The target was bacterial elongation factor 4, possibly a single domain of it.

Target sequence: MIEEILEPIANVEVVGPEEFAGNIMALAQEYRGKLKNMDYIDATRVVWHYELPMGEIIIDFYDRLKSATKGYATMNYEFKGYQADNLVKLDIFINNEKVEALTWVVHYDKAYYLGRDAVEKLKTLIPKHLFAIPLQAGLGNKIIARENISAIKKDVLAKCYGGDVSRKRKLLQKQKEGKKRMKAIGNVEIPTDTFVKMITRD

Starting binder sequence: SKEPTPMDRKQYKRLADGLASMLAKKGKITKEEAEEYKRQGVEYLRRIFEEPSPEAVQKLFDLLFELRQKLKRN

This is the structural model for those sequences.
């Protein structure tokens, strides 16, 4: 039997003006919310009771809720429990090596989009090196998105003035040391803000 | 089996670490404060594995929410 992936679910109370009801409900639906109840506090304020995946909430739901309601909506949340869904493990490969620190559990319906978005973001987040860096996203044994970070152009070497062999040799040594350092970094945790930047929606 | 996947819990800890690091780089918290947030994330993840309780999950997400809010302030 394929193991079900459980995700943490929160009970979420959104309080806000009725005039923003359409915006609030559309946003909650985008974040896989299930409307459980809707109560009027008074003539103009409403409480929406949602069940939302906590993983969706923590990305940027609150910020977008504030934007969609001109700052007037608020929310409270409380962990409800785990629920199974069509969740898949999105693997990230940098320089042909799986990076566990960037593994990301996503909903199946969004996996191809998120995989492509992730490698495109990683292309901008990882600086160029003295060698090309292939980037891939995969679901299980299937690669669903690819990008490549080009190597630093030879302009560094071409700026050796007057054919100075000593400067050229020093520059080449710096490139070798940089490549060796990056390999060592490749065996250590990726900078911790890379994951945040990779998964952040716009 | 209906067990929660460890990948879900670990990714949230990675998110907390990343947010703490970003706050420190922006000068919104000290490096020492960032390390304390990261240590709290390790503790909450450990509790989720050893004695899973709604409180441990709630605390991990409270940490994430706090860090998100601090990051959005200018």
């Amino acid at each position: 039997m394929i193991e079900e992936i459980l995700e943490p679910i929160a009970n979420v109370e959104v309080v806000g003006p009725e005039e923003f009801a359409g915006n609030i409900m559309a946003l909650a639906q985008e974040y896989r919310g299930k409307l459980k109840n809707m109560d009027y506090i008074d003539a103009t304020r409403v409480v929406w009771h949602y069940e939302l995946p906590m993983g969706e909430i923590i990305i940027d739901f609150y910020d977008r809720l504030k934007s969609a309601t001109k700052g007037y909506a608020t929310m409270n949340y409380e962990f409800k429990g785990y629920q199974a869904d069509n969740l898949v493990k999105l693997d990230i490969f940098i320089n042909n090596e799986k990076v566990e620190a960037l593994t990301w559990v996503v909903h199946y319906d969004k996996a191809y989009y998120l995989g492509r978005d992730a490698v495109e973001k990683l292309k901008t987040l990882i600086p160029k090196h003295l060698f090309a860096i292939p980037l891939q996203a995969g679901l299980g044994n299937k690669i669903i998105a690819r990008e490549n970070i080009s190597a630093i152009k030879k302009d560094v070497l071409a700026k050796c003035y007057g054919g100075d062999v000593s400067r050229k040799r020093k520059l080449l040594q710096k490139q070798k040391e940089g490549k060796k350092r990056m390999k060592a970094i490749g065996n250590v945790e990726i900078p911790t803000d890379t994951f945040v930047k990779m998964i952040t929606r716009d | 089996s209906k067990e929660p996947t460890p990948m879900d819990r670990k990714q949230y800890k990675r998110l907390a670490d990343g947010l703490a690091s970003m706050l420190a780089k922006k000068g919104k918290i000290t490096k020492e404060e960032a390390e304390e947030y990261k240590r709290q994330g390790v503790e909450y993840l450990r509790r989720i594995f050893e004695e899973p309780s709604p409180e441990a999950v709630q605390k991990l997400f409270d940490l994430l929410f706090e860090l998100r809010q601090k990051l959005k302030r200018n």

All structures and outcomes here were computed, and none was tested experimentally.

Mutant 1 changed the binder at D8→R, Q58→M and F61→V. Loop residue D8 had rested on target V105; in helix 3, Q58 had hydrogen-bonded to the target's F79 backbone and F61 had contacted its P8, M54 and I58. Relative to the parent, the best design so far, the changes were predicted to be strongly detrimental to binding. No reliable pose emerged, and no single change could be blamed.

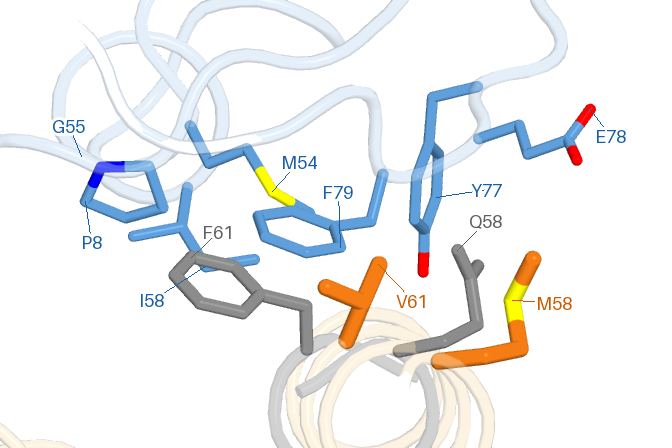
F61→V and Q58→M on the parent's pose near target M54, I58 and F79, with old side chains gray, new ones orange and target residues blue. These views use one predicted model apiece and draw its polar contacts as dashes; only those that persist from model to model count as bonds in the text.

Mutant 2 carried F61→A alone, removing the ring that lay against target P8, M54 and I58. The modelled interaction lost much of its strength. No convincing complex formed, presumably because a methyl group could not cover this hydrophobic patch.

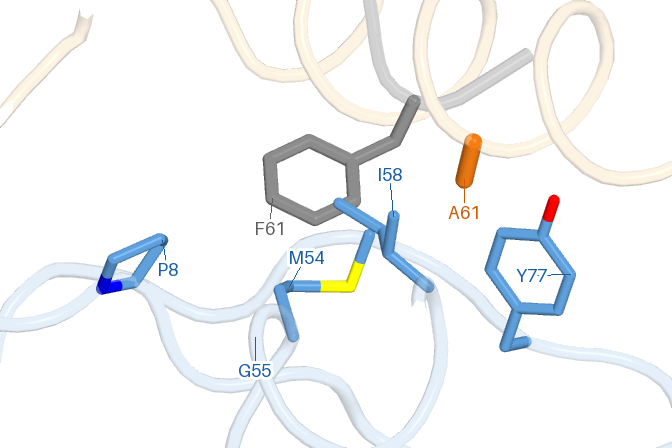
F61→A beside target P8, M54 and I58.

Mutant 3 combined P4→R, K25→M and I48→L. Loop residue P4 had touched target L6, K25 in helix 1 had no stable partner, and I48 in helix 2 had grazed target Y82. Predicted binding was level with the parent's. R4 added a salt bridge to target E4 and M25 reached target D193, but helix 1 lost contacts with target F195 and V196, perhaps offsetting these gains.

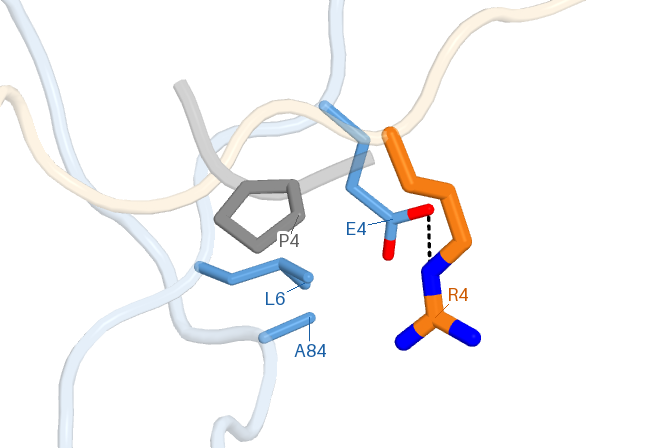
P4→R near target E4 and L6, with the parent overlaid on the new pose.

Mutant 4 introduced M22→K in helix 1, and V57→R and L64→W in helix 3. The old residues had met target D193 and V196, F79, and I58, respectively. The set was judged likely to harm binding severely. The binder found no dependable placement, possibly because charge and bulk had entered nonpolar contacts.

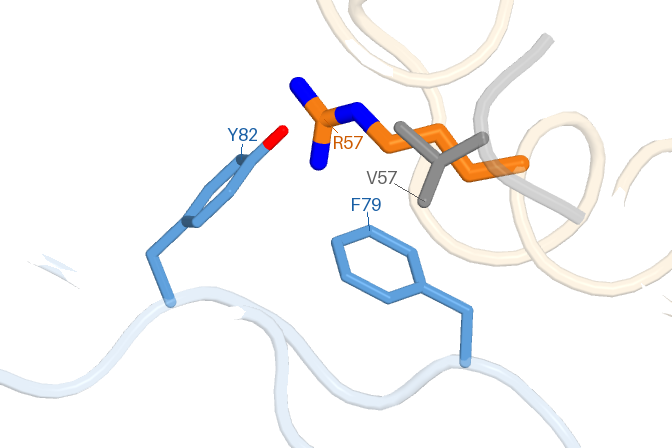
V57→R on the parent's pose, near target F79 and Y82.

Mutant 5 altered helix 1 with R14→A, L15→E and L19→M. R14 had hydrogen-bonded to the target backbone at A101 and T103; both leucines had touched target V196, and L15 also target I58. The computed interaction weakened greatly, leaving no trustworthy pose. Lost hydrogen bonds or a buried carboxylate could each have contributed.

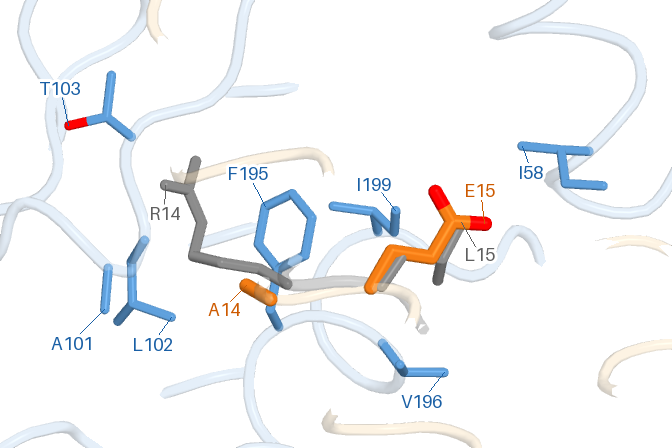
L15→E and R14→A on the parent's pose, near target I58, A101 and V196.

Mutant 6 comprised D8→A, Q11→T and F61→R. D8 and helix 1 residue Q11 had contacted target V105, Q11 through a backbone hydrogen bond, while F61 had covered the hydrophobic patch. The predicted result was a large loss of binding, with no settled pose. Arginine probably suited the patch poorly, although its effect was not isolated.

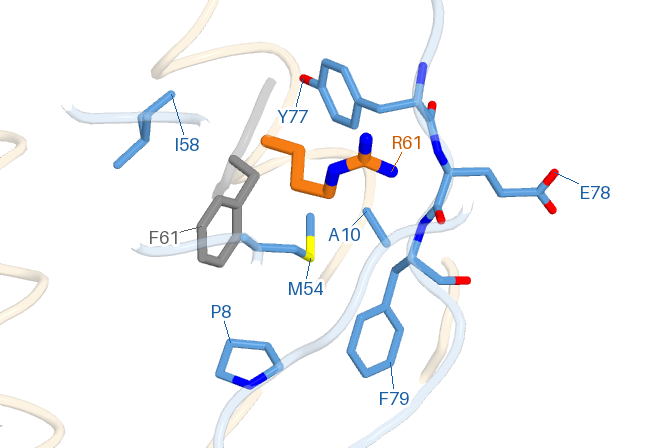
F61→R on the parent's pose, near target P8, M54 and I58.

Mutant 7 made one change, Y12→R, where helix 1 had lain against target G55. It was predicted to be highly detrimental. No credible complex remained, suggesting that a flat ring fitted against the exposed glycine backbone better than a flexible, charged chain.

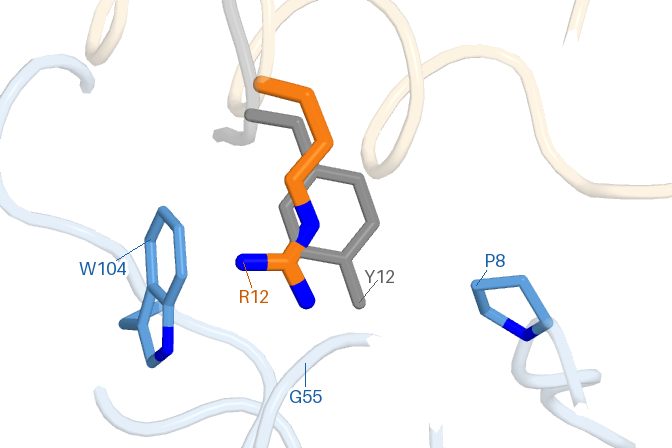
Y12→R near target P8, G55 and W104.

Mutant 8 carried E3→N, Q11→N and Q58→L. Loop residue E3 had no lasting partner, while Q11 and Q58 had bonded to the target backbone at V105 and F79. The modelled interaction was plainly weaker than the parent's. N11 bonded to target T103 and V105, whereas L58 lay along target Y77 to F79 without a hydrogen bond, whose loss may have mattered.

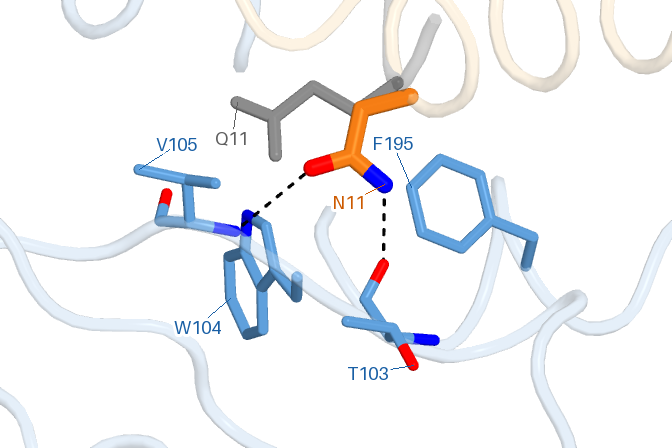
Q11→N beside target T103, V105 and F195.

Mutant 9 tested S1→Q at the binder's N-terminus, which had made no steady contact. The prediction for binding was parity with the parent. Glutamine also stayed free, probably in solvent.

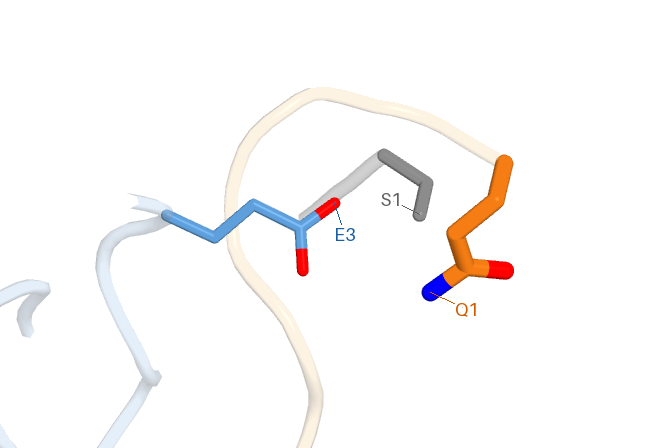
S1→Q near target E3.

Mutant 10 made the loop change T5→I, where threonine had touched target I5. The change was predicted to benefit binding, and this mutant became the parent. The new isoleucine contacted target E3 and formed backbone hydrogen bonds with target E4 and L6, while binder M7 and Y12 reached target V105 and I58. The gain plausibly came from this strand-like pairing, which need not require isoleucine itself.

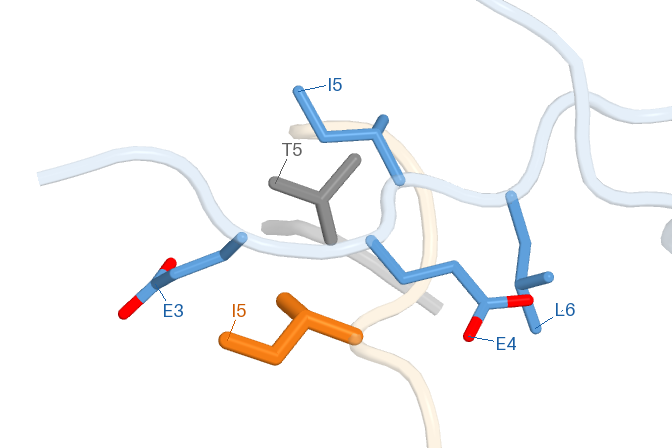
T5→I alongside target E3 to L6.

Mutant 11 carried R68→K in helix 3, where arginine had bonded to the target's I58 and I59 backbone and touched its T200. The computed interaction kept roughly the parent's strength. Lysine retained the I59 bond and formed salt bridges with target D63 and D202, so either cation appeared to suit this acidic neighbourhood.

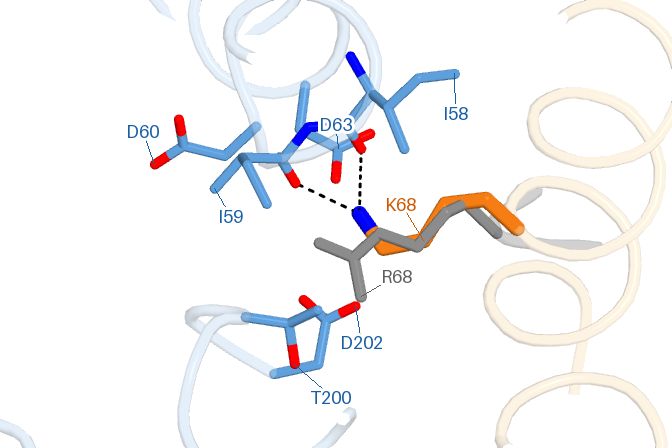
R68→K among target I59, D63 and D202.

Mutant 12 combined I5→S, Q40→K and P52→G. Binder I5 had paired with target E4 and L6 and touched target E3; Q40 in helix 2 and loop residue P52 had no regular partners. Predicted binding fell far below the parent's, and no reliable pose was found. The contacts did not explain so large a loss.

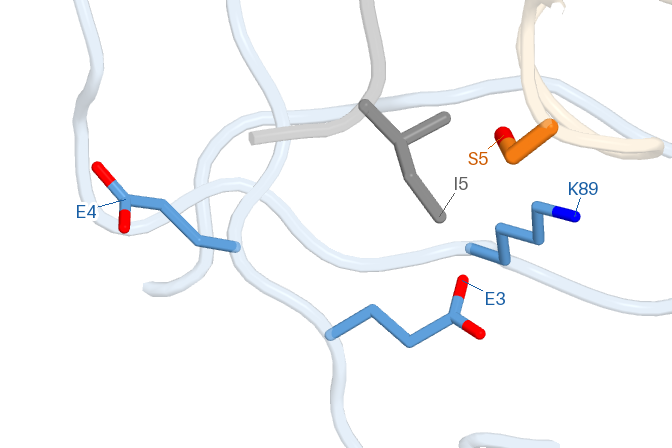
I5→S on the parent's pose, near target E3 and E4.

Mutant 13 altered helix 3 with Q58→W, R68→E and Q69→T. Q58 and R68 had donated hydrogen bonds to the target backbone, and Q69 had touched target Y62. The changes were expected to damage binding badly, and the placement became uncertain. Glutamate could not donate those bonds and may have been repelled by target D63 and D202, though the other changes could share the blame.

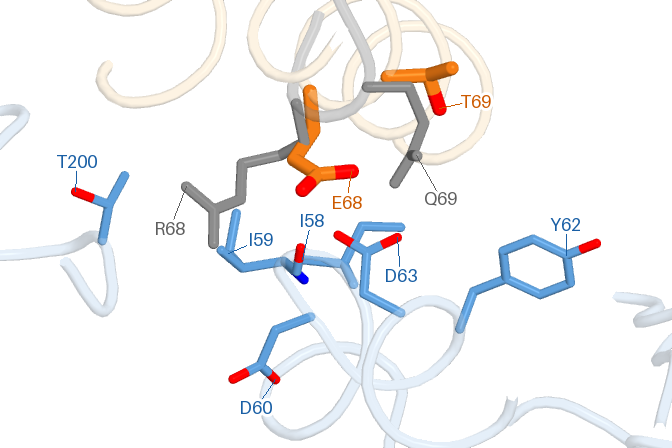
R68→E and Q69→T near target I59, Y62 and D63.

Mutant 14 introduced P4→V, Q40→K and L64→I. P4 had touched target L6 and L64 target I58, while Q40 had been free. The modelled interaction held about the same strength. V4 and I64 kept those contacts, as might be expected of similar nonpolar residues, and K40 remained unengaged.

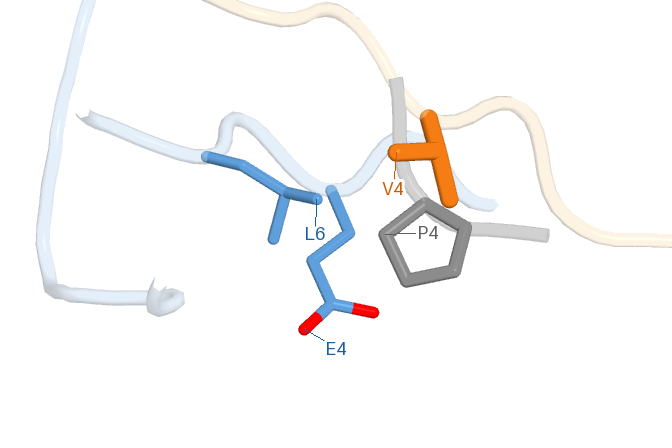
P4→V beside target E4 and L6.

Mutant 15 carried D17→F in helix 1, R47→K in helix 2 and R73→E near the C-terminus, none of which had steadily contacted the target. The result was a predicted gain in binding, making this the new parent. Only F17 reached the target, at T192, while binder M7 moved from target V105 to Y82. Added nonpolar contact may have helped, but no change was tested alone.

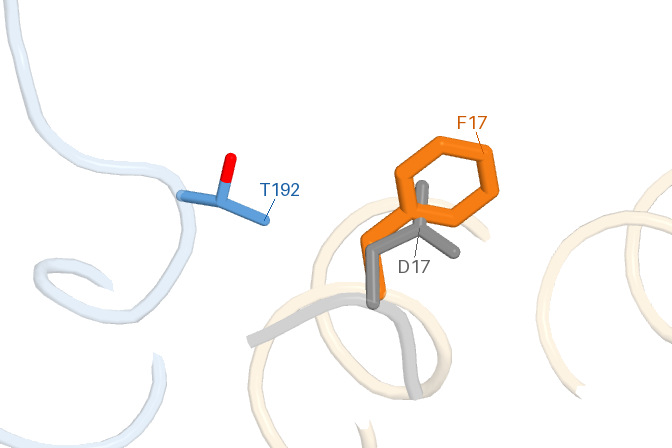
D17→F beside target T192.

Mutant 16 combined I5→S and P52→G with E66→K in helix 3. Of the old residues, only I5 had engaged the target, through its backbone. The changes were predicted to be beneficial and were carried forward. S5 preserved the pairing, binder L19 and R68 gained contacts with target T200, and binder K25 no longer sat near the like-charged target K197. These shifts may have helped. Since mutant 12 shared two of the changes, their effect apparently depended on the surrounding sequence.

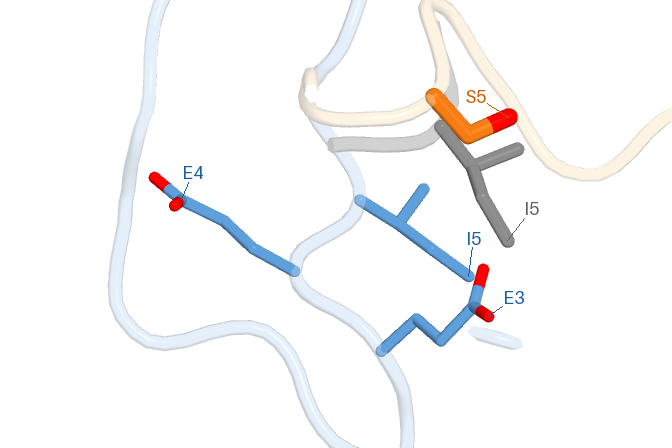
I5→S alongside target E3, E4 and I5.

Mutant 17 comprised P4→V, S5→I and F65→L. P4 and S5 had lain along target E4 and L6, and F65 in helix 3 against target Y62 and M75. The computed interaction stayed about as strong. The backbone pairing persisted and L65 shifted to target I58 and Y77, while the two new T200 contacts disappeared, suggesting an even trade.

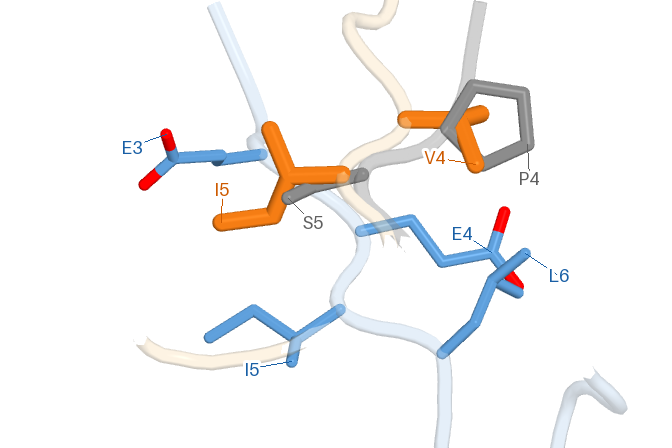
S5→I and P4→V alongside target E3 to L6.

Mutant 18 carried M7→I, F61→Y and Q69→R. Loop residue M7 had contacted target P8 and Y82, F61 had occupied its patch, and Q69 had brushed target Y62. The prediction was a large loss of binding. Y61 kept the ring's contacts and R69 rested on target Y62, but I7 disengaged and the backbone pairing at S5 vanished. Release of the loop was a plausible cause, although a cost from the added hydroxyl could not be excluded.

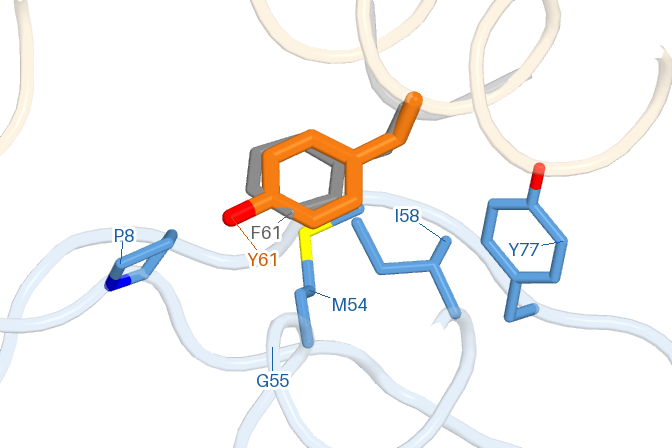
F61→Y beside target P8, M54 and I58.

The best design was mutant 16, predicted to bind far better than the start. It carried T5→S, D17→F, R47→K, P52→G, E66→K and R73→E.

Final binder sequence: SKEPSPMDRKQYKRLAFGLASMLAKKGKITKEEAEEYKRQGVEYLRKIFEEGSPEAVQKLFDLLFKLRQKLKEN

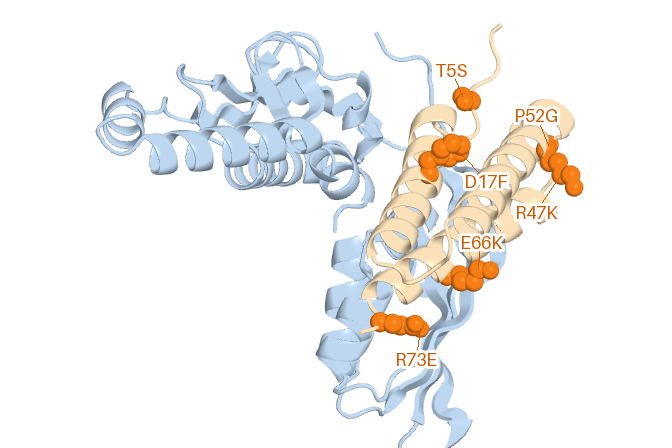
The final complex, with the target pale blue, the binder pale orange and side chains differing from the start as orange spheres.

The predictions favored a binder with phenylalanine at 61, against target P8, M54 and I58, and tyrosine over arginine at 12. Around these, they favored nonpolar side chains at binder positions 15, 19, 22, 57, 64 and 65, hydrogen-bond donors at 11, 14 and 58 facing the target backbone, and a cation at 68. They also favored an N-terminal loop paired with target E4 and L6, with serine or isoleucine at 5 and methionine retained at 7. Shrinking F61 was clearly disfavored. Charges at nonpolar contacts and an acid at 68 also seemed best avoided, although that evidence came from combined changes.